User: The target is a GNAT family acetyltransferase from Eubacteriales: MNNRKSFYDVSSFYNKKAILKCSFKGMRYQVQGVSKEDDEKVLQADVWPEPFCYEKTPLDFHTVKEFEYSEDGLDKVYGWICEQYEARKDEWDFALKNPLDKAKQMGLM

The starting nanobody is: QVQLQESGGGLVQAGGSLRLSCAVSGIIFSDLSFYWYRQAPGKQRELVAIILTSGITDYADSAKGRFTISRDNTKNTVYLQMDNLKPEDTAVYYCNADNLSKSYWGQGTQVTVSS

Predicted structure:
Amino acid sequence: MNNRKSFYDVSSFYNKKAILKCSFKGMRYQVQGVSKEDDEKVLQADVWPEPFCYEKTPLDFHTVKEFEYSEDGLDKVYGWICEQYEARKDEWDFALKNPLDKAKQMGLM
Amino acid sequence: QVQLQESGGGLVQAGGSLRLSCAVSGIIFSDLSFYWYRQAPGKQRELVAIILTSGITDYADSAKGRFTISRDNTKNTVYLQMDNLKPEDTAVYYCNADNLSKSYWGQGTQVTVSS
Repeated sequence: MNNRKSFYDVSSFYNKKAILKCSFKGMRYQVQGVSKEDDEKVLQADVWPEPFCYEKTPLDFHTVKEFEYSEDGLDKVYGWICEQYEARKDEWDFALKNPLDKAKQMGLM
Repeated sequence: QVQLQESGGGLVQAGGSLRLSCAVSGIIFSDLSFYWYRQAPGKQRELVAIILTSGITDYADSAKGRFTISRDNTKNTVYLQMDNLKPEDTAVYYCNADNLSKSYWGQGTQVTVSS
């Protein structure tokens, strides 16, 4: 996995409304701050496979989880993305090495 | 402004070859994965070839062994070498590029293969 430092921190990155977008060996991922009702904020983590961008990949192939909007929450985001990589390694490896077959699985021909 | 400009299409006899080019401007080329799609009249657009940022390539069964996708980072250009062309390869060919967030499309180039 990419290291924890590559996820930056809440104060200097996510508070500025920046979105982390990255990939690792067939897994793509995104982390952003999201405002909810009543001024509540969360960190939203989203993982999806190669070979397509966020907007082109069907929702059924995104795995999304929300975490508390804090430095501790960001540490949990990192841990969860590492878990998604390790638990689903065969899926990510398949997508990386067989991008056209993965596209067919997603209905994108 | 991001632009993908295809060129190299035209009329060719069956068994012939064409090389399509896709010149990219207005975005960091090395961040992009590239795709060649084609669409024949009255048919759905189909994915023909992929090249990822890693350089991994893949092809539709109809293109394997005849088409080669490649990229030249110094010229910000992606290519589709099409050999042993058949009449069923007749279509508009589209260059498509994705970074992690967005997808960008060229306007297409016509390939016509006569028997």

Where do they meet?

Expert: CDR3 lies along the target's Lys21, Cys22, Arg28 and Cys53 to Lys56. CDR1 reaches target Pro51 and Phe52, while CDR2 and the framework cover a nonpolar patch including target Leu96, Pro99 and Leu100. Numbering is sequential along each chain, with no antibody scheme. Every structure and outcome here is computed rather than measured.

User: Is the nanobody with Leu52→Tyr + Ile56→Leu + Asn96→Thr + Leu100→Ile a weaker or stronger partner?

Expert: Far weaker, by prediction, with no reliable pose. The original residues touch target Pro51, Pro99, Leu96, Lys56 and the strands around Lys21, so no single mutation can be blamed.

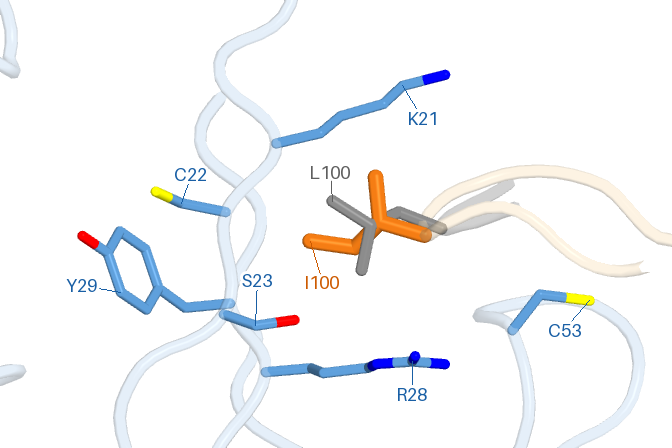
Leu100→Ile near target Lys21, Cys22 and Arg28, with the old side chain gray, the new orange and the target blue. Throughout, dashed lines are the polar contacts of just the one model drawn; the description keeps to bonds found in a majority of the models.

User: How does predicted affinity change with Ser33→Val + Tyr59→Ile + Asp98→Glu + Leu100→Thr?

Expert: It falls sharply, and the pose is uncertain. Binder Ser33 and Tyr59 only graze the target, so the likelier causes are lengthening Asp98, which pairs with target Lys56, or making the well-packed binder Leu100 smaller and polar.

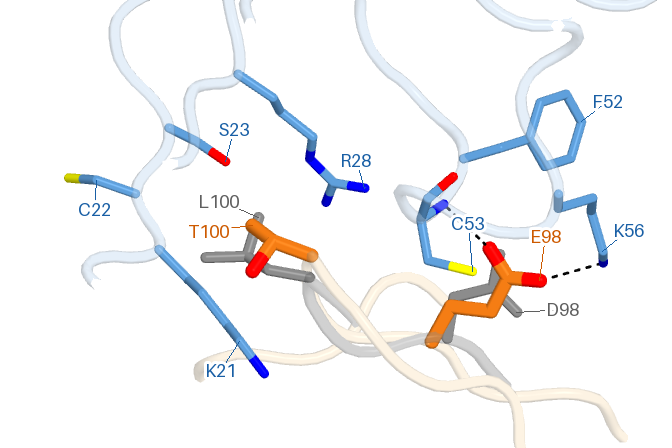
Leu100→Thr and Asp98→Glu near target Lys21, Arg28, Cys53 and Lys56.

User: Would Asp58→Glu strengthen the grip?

Expert: No, the modelled grip weakens. Glutamate keeps the packing on target Pro99 and Leu100 and the hydrogen bond to the latter's backbone. But binder Leu52 loses target Pro51 and Pro99, and binder Ile56 loses target Leu96. The extra methylene may nudge CDR2 away.

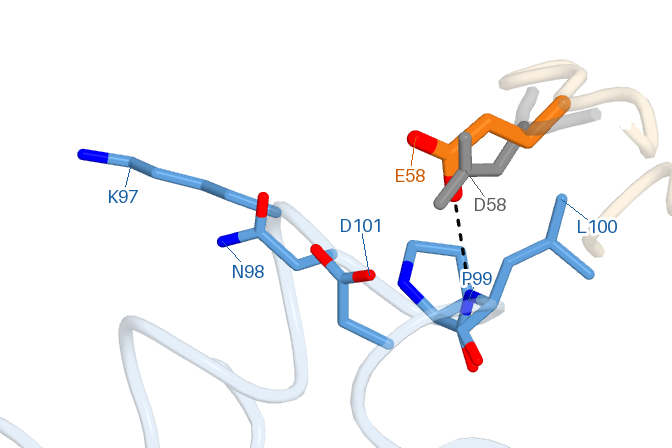
Asp58→Glu beside target Pro99 and Leu100.

User: What does Leu52→Ile + Asp98→Glu + Leu100→Phe + Ser101→Lys do to complex formation?

Expert: It is predicted to be strongly disfavoured, with no dependable pose. Three CDR3 contact residues grow at once, and a lysine replaces the serine that hydrogen-bonds to target Lys21. Crowding and charge repulsion are both plausible.

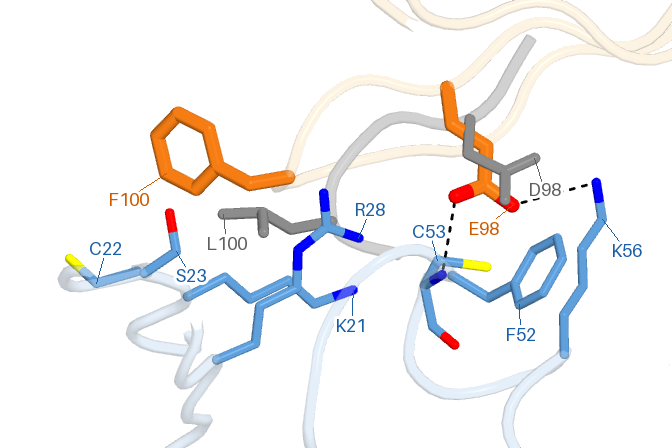
Leu100→Phe and Asp98→Glu near target Cys22, Arg28 and Lys56.

User: Is Ser33→Asp + Gly55→Asp + Asp98→Gln + Lys102→Leu better, worse or a tie?

Expert: Better, as computed, and it becomes the parent sequence. In CDR1, Asp33 forms a salt bridge with target Arg28, which serine only brushed. Gln98 keeps the hydrogen bond to target Cys53's backbone and adds packing on target Phe52, although binder positions 96 and 98 both lose their bonds to target Lys56. Leu102 touches target Glu55 less than lysine did, and binder Asp55 makes no lasting contact. The new bridge and packing may outweigh the losses, but neither is isolated.

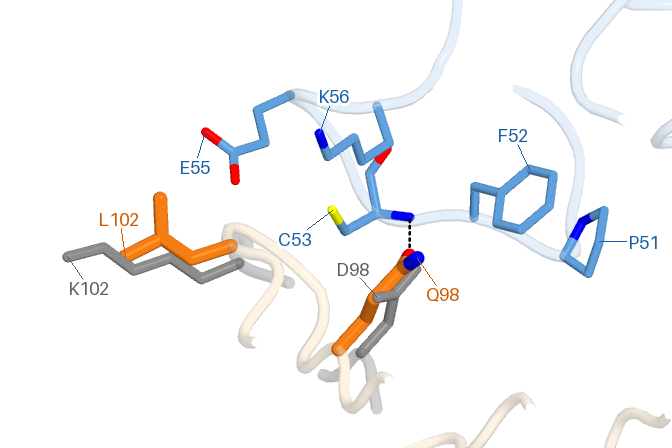
Asp98→Gln and Lys102→Leu near target Phe52, Cys53, Glu55 and Lys56.

User: Does Ile56→Val make a weaker or stronger partner?

Expert: Neither, the prediction suggests, so the parent sequence stays. The shorter CDR2 side chain still rests on target Pro99 but no longer reaches target Leu96, a contact that seems dispensable.

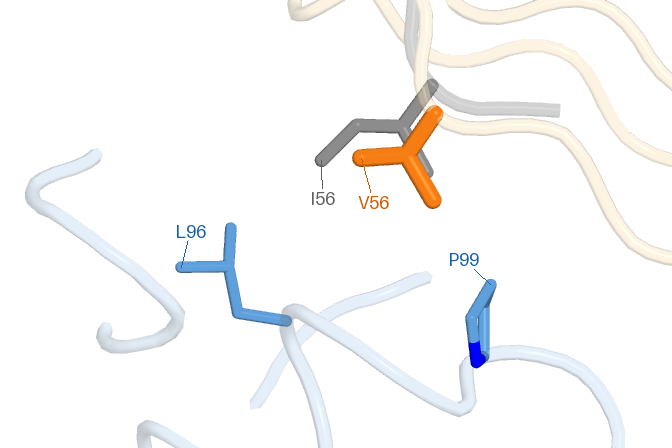
Ile56→Val beside target Leu96 and Pro99.

User: What happens to predicted affinity with Leu100→Tyr?

Expert: It drops steeply. Tyrosine keeps the backbone hydrogen bond to target Tyr54 and the packing on target Lys21 and Cys22, but loses Arg28. Binder Ser101 also stops packing on target Lys21, and binder Ile56 leaves target Leu96. This spot probably fits leucine's shape much better than a long, flat ring.

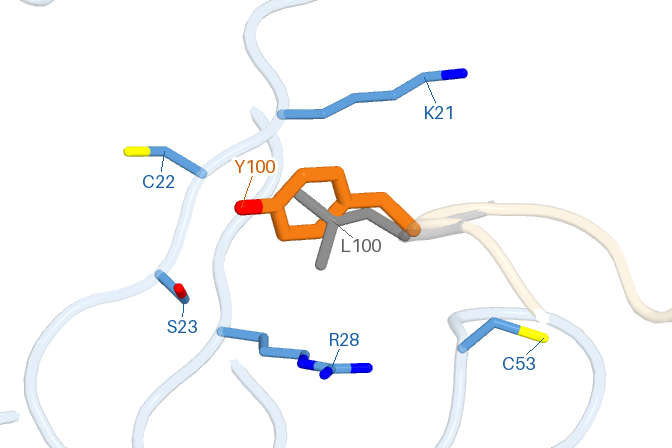
Leu100→Tyr against target Lys21, Cys22 and Arg28.

User: Would Leu52→Arg + Leu100→Tyr + Ser101→Thr + Leu102→Ala tighten the hold?

Expert: No, the predicted hold is much weaker and the placement unreliable. The tyrosine, costly alone, could account for this. Arginine also brings charge to where leucine lay on nonpolar target Pro99.

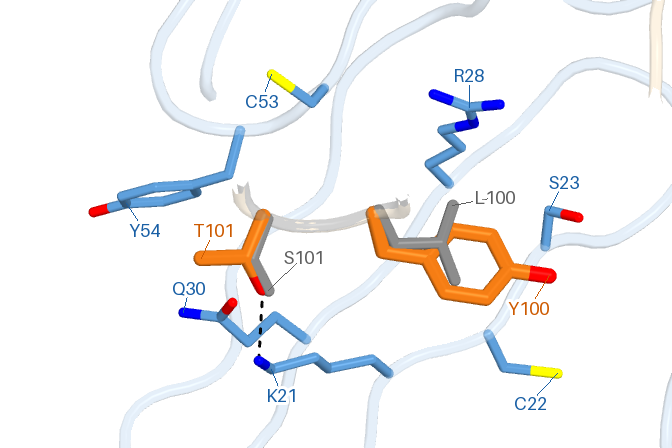
Leu100→Tyr and Ser101→Thr near target Lys21, Arg28 and Tyr54.

User: Predict the effect of Tyr59→Val + Leu100→Asp + Ser101→Met + Leu102→His on complex formation.

Expert: It is expected to be heavily disfavoured. Binder Asp100 holds only target Lys21, and Met101 lacks serine's hydroxyl. Binder positions 100, 101 and 103 all lose their backbone hydrogen bonds to target Tyr54 or Glu55, and His102 has no stable contact. CDR3 appears to peel away, while Val59 remains as marginal as tyrosine was.

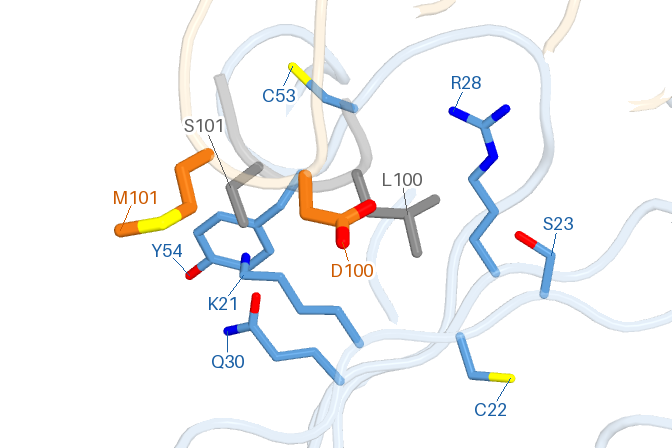
Leu100→Asp and Ser101→Met near target Lys21, Cys22 and Tyr54.

User: How would you tag Asn99→Asp: better, worse or tie?

Expert: Better in the predictions, making this design the parent sequence. Either side chain only skims target Cys53, so direct contact does not explain it. Elsewhere, binder Leu47 gains packing on target Phe52 and binder Leu102 on target Glu55, perhaps because the nanobody settles differently.

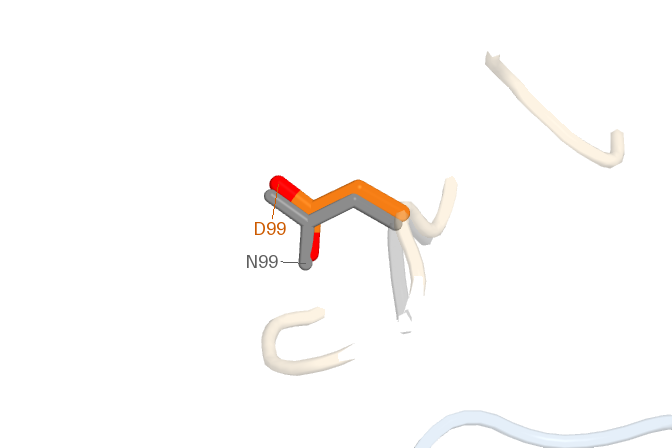
Asn99→Asp, with no target residue close enough to draw.

User: Is the Ile50→Arg + Asp58→Tyr + Ser101→Asp + Leu102→Ile design weaker or stronger?

Expert: Much weaker, it is predicted, with no trustworthy pose. Binder Ile50 and Asp58 both sit against target Pro99 and Leu100, where a long charged chain and a bulky ring may fit poorly. The two CDR3 mutations could contribute too.

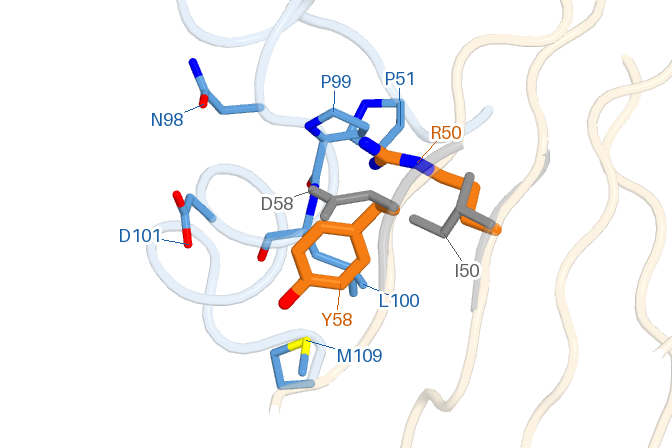
Ile50→Arg and Asp58→Tyr, laid onto the parent's pose, near target Pro51, Pro99 and Leu100.

User: Describe the change in predicted affinity from Phe34→Leu + Asp55→Gly + Ile56→Val + Thr57→Ile.

Expert: It rises, and this becomes the parent sequence. The contacts do not say why. Binder positions 34, 55 and 57 have no persistent target contact before or after. Val56, neutral earlier on its own, gives up target Leu96, and binder Leu52 loses target Pro99. An indirect effect on loop shape is possible.

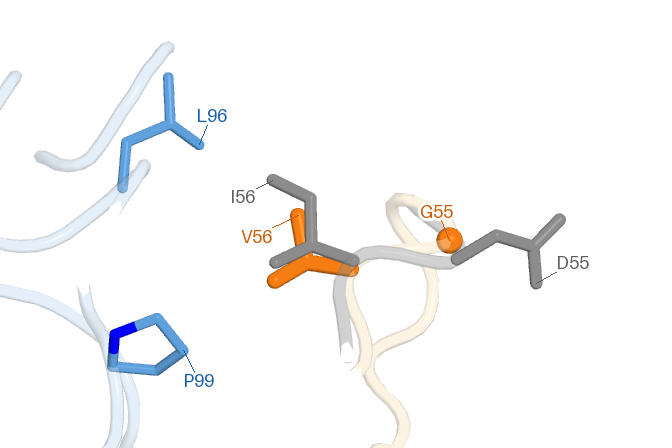
Ile56→Val and Asp55→Gly, with target Leu96 and Pro99.

User: Would Asp33→Tyr + Leu52→Tyr + Val56→Met + Ser103→Arg improve the grip?

Expert: No, the computed grip is far weaker and the pose unresolved. Tyr33 cannot form the salt bridge with target Arg28, larger residues may crowd target Pro51 and Pro99, and Arg103 may repel target Lys56.

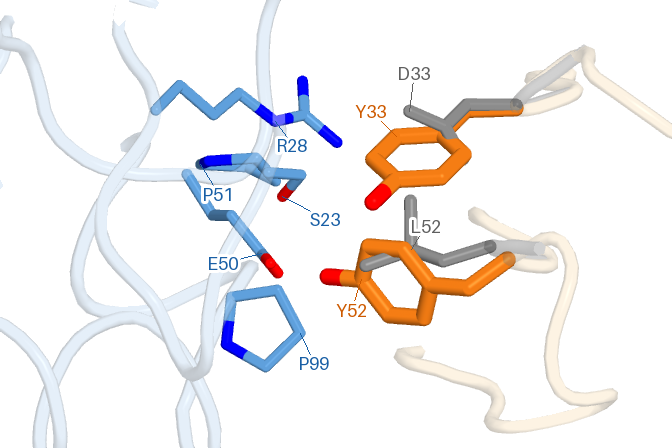
Asp33→Tyr and Leu52→Tyr, laid onto the parent's pose, near target Arg28, Pro51 and Pro99.

User: How does complex formation fare with Ile50→Thr + Leu100→Ile + Ser101→Tyr + Ser103→Thr?

Expert: It is predicted to suffer greatly, with no convincing pose. Thr50 offers less nonpolar surface to target Pro51 and Leu100. The other mutations add branching or bulk where CDR3's backbone bonds to target Tyr54 and Glu55, which may disturb that pairing.

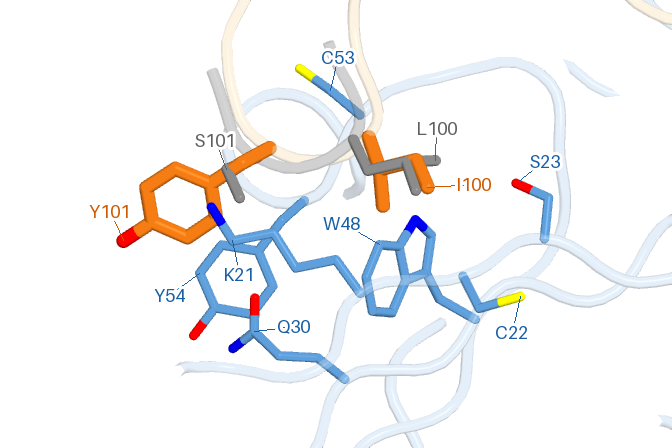
Leu100→Ile and Ser101→Tyr near target Lys21, Cys22 and Tyr54.

User: Better, worse or tie for Val56→Ile + Ile57→Thr + Gln98→Asp + Leu102→Lys?

Expert: Worse, by prediction. These reversions restore binder Ile56's contact with target Leu96 and the bonds from binder Asn96 and Asp98 to target Lys56. Lys102 still packs on target Glu55, and Thr57 makes no regular contact. Binder position 98 loses target Phe52, so that packing may be worth more than the salt bridge, though the mutations cannot be separated.

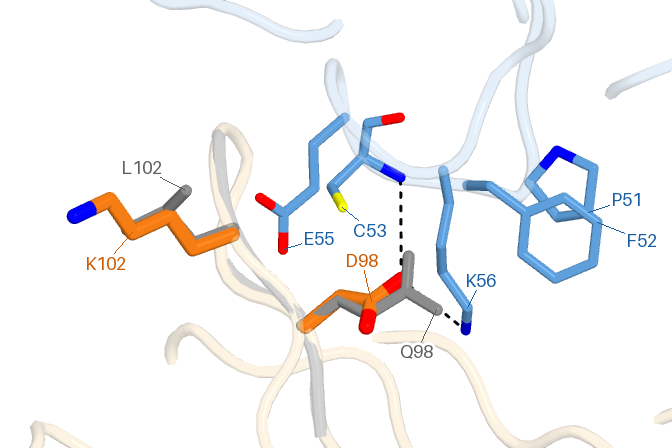
Gln98→Asp and Leu102→Lys near target Phe52, Glu55 and Lys56.

User: Does Leu52→Gly + Val56→Thr + Tyr59→Arg + Ser103→Ala give a weaker or stronger partner?

Expert: Weaker, the predictions indicate. Gly52 has no side chain to cover target Pro51, and polar Thr56 only grazes target Pro99. Arg59 stays peripheral, and Ala103 keeps serine's contacts with target Glu55 and Lys56, so lost CDR2 packing is the likelier cause.

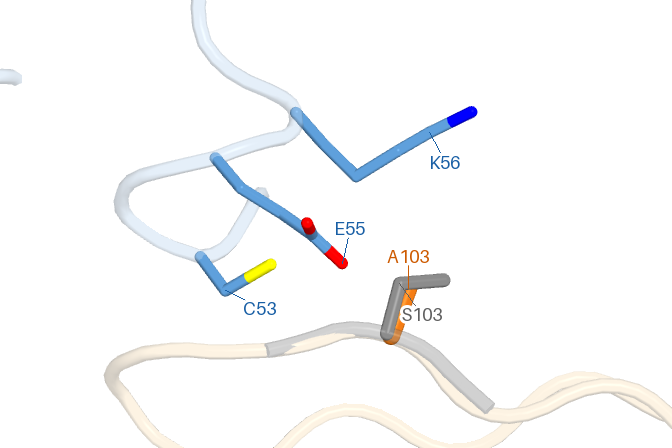
Ser103→Ala beside target Glu55 and Lys56.

User: Where does predicted affinity go with Tyr35→Met + Gln98→Trp + Leu100→Tyr + Ser101→Met?

Expert: Far down, with no credible pose. Met35 cannot replace tyrosine's hydrogen bond to target Pro51's backbone, and Trp98 may crowd target Phe52 and Cys53. Met101 drops the hydroxyl facing target Lys21, and binder Tyr100 is already costly alone.

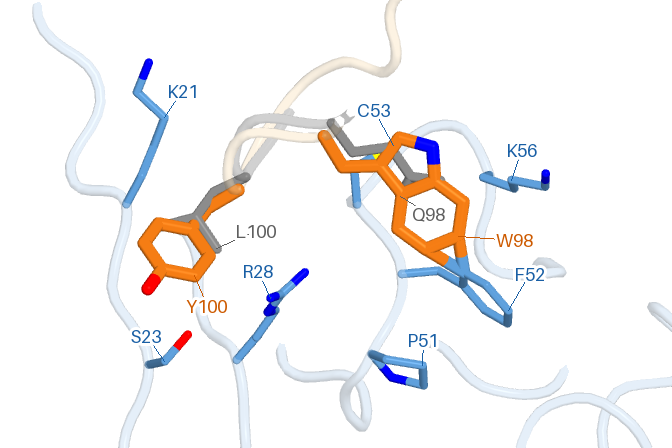
Leu100→Tyr and Gln98→Trp near target Lys21, Arg28, Phe52 and Cys53.

User: Which design comes out best overall?

Expert: The one carrying Ser33→Asp + Phe34→Leu + Ile56→Val + Thr57→Ile + Asp98→Gln + Asn99→Asp + Lys102→Leu. It is predicted to bind far better than the start, with a confidently modelled interface: QVQLQESGGGLVQAGGSLRLSCAVSGIIFSDLDLYWYRQAPGKQRELVAIILTSGVIDYADSAKGRFTISRDNTKNTVYLQMDNLKPEDTAVYYCNAQDLSLSYWGQGTQVTVSS

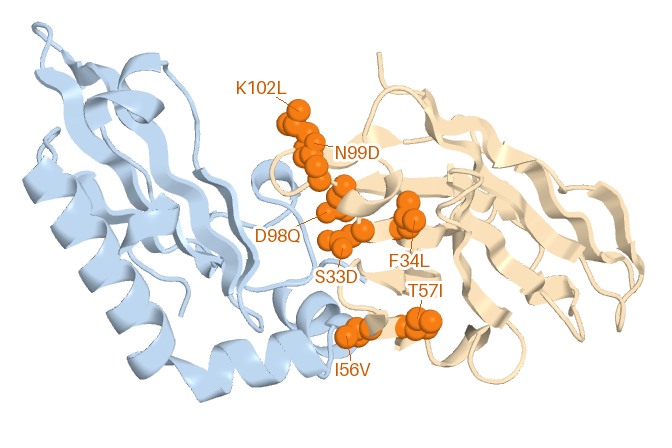
The final complex, target pale blue and binder pale orange, with side chains that differ from the start as orange spheres.

User: What does this target want from a binder?

Expert: The predictions favour a CDR3 whose backbone bonds to target Tyr54 and Glu55, with binder Leu100 against target Lys21, Cys22 and Arg28, and a small Ser101 hydrogen-bonding to Lys21. The best design also has Asp33 opposite target Arg28, and Tyr35 and Gln98 packing on target Phe52 while bonding to the neighbouring backbone. Aspartate beats asparagine at binder position 99.

Over target Pro51, Pro99 and Leu100, they favour aliphatic side chains at binder positions 47, 50, 52 and 56, plus a short aspartate at 58. Avoid lengthening that aspartate, stripping CDR2's nonpolar packing or adding bulk at binder position 101. Above all, keep binder Leu100: every design replacing it is predicted to be far worse, though only tyrosine is examined alone.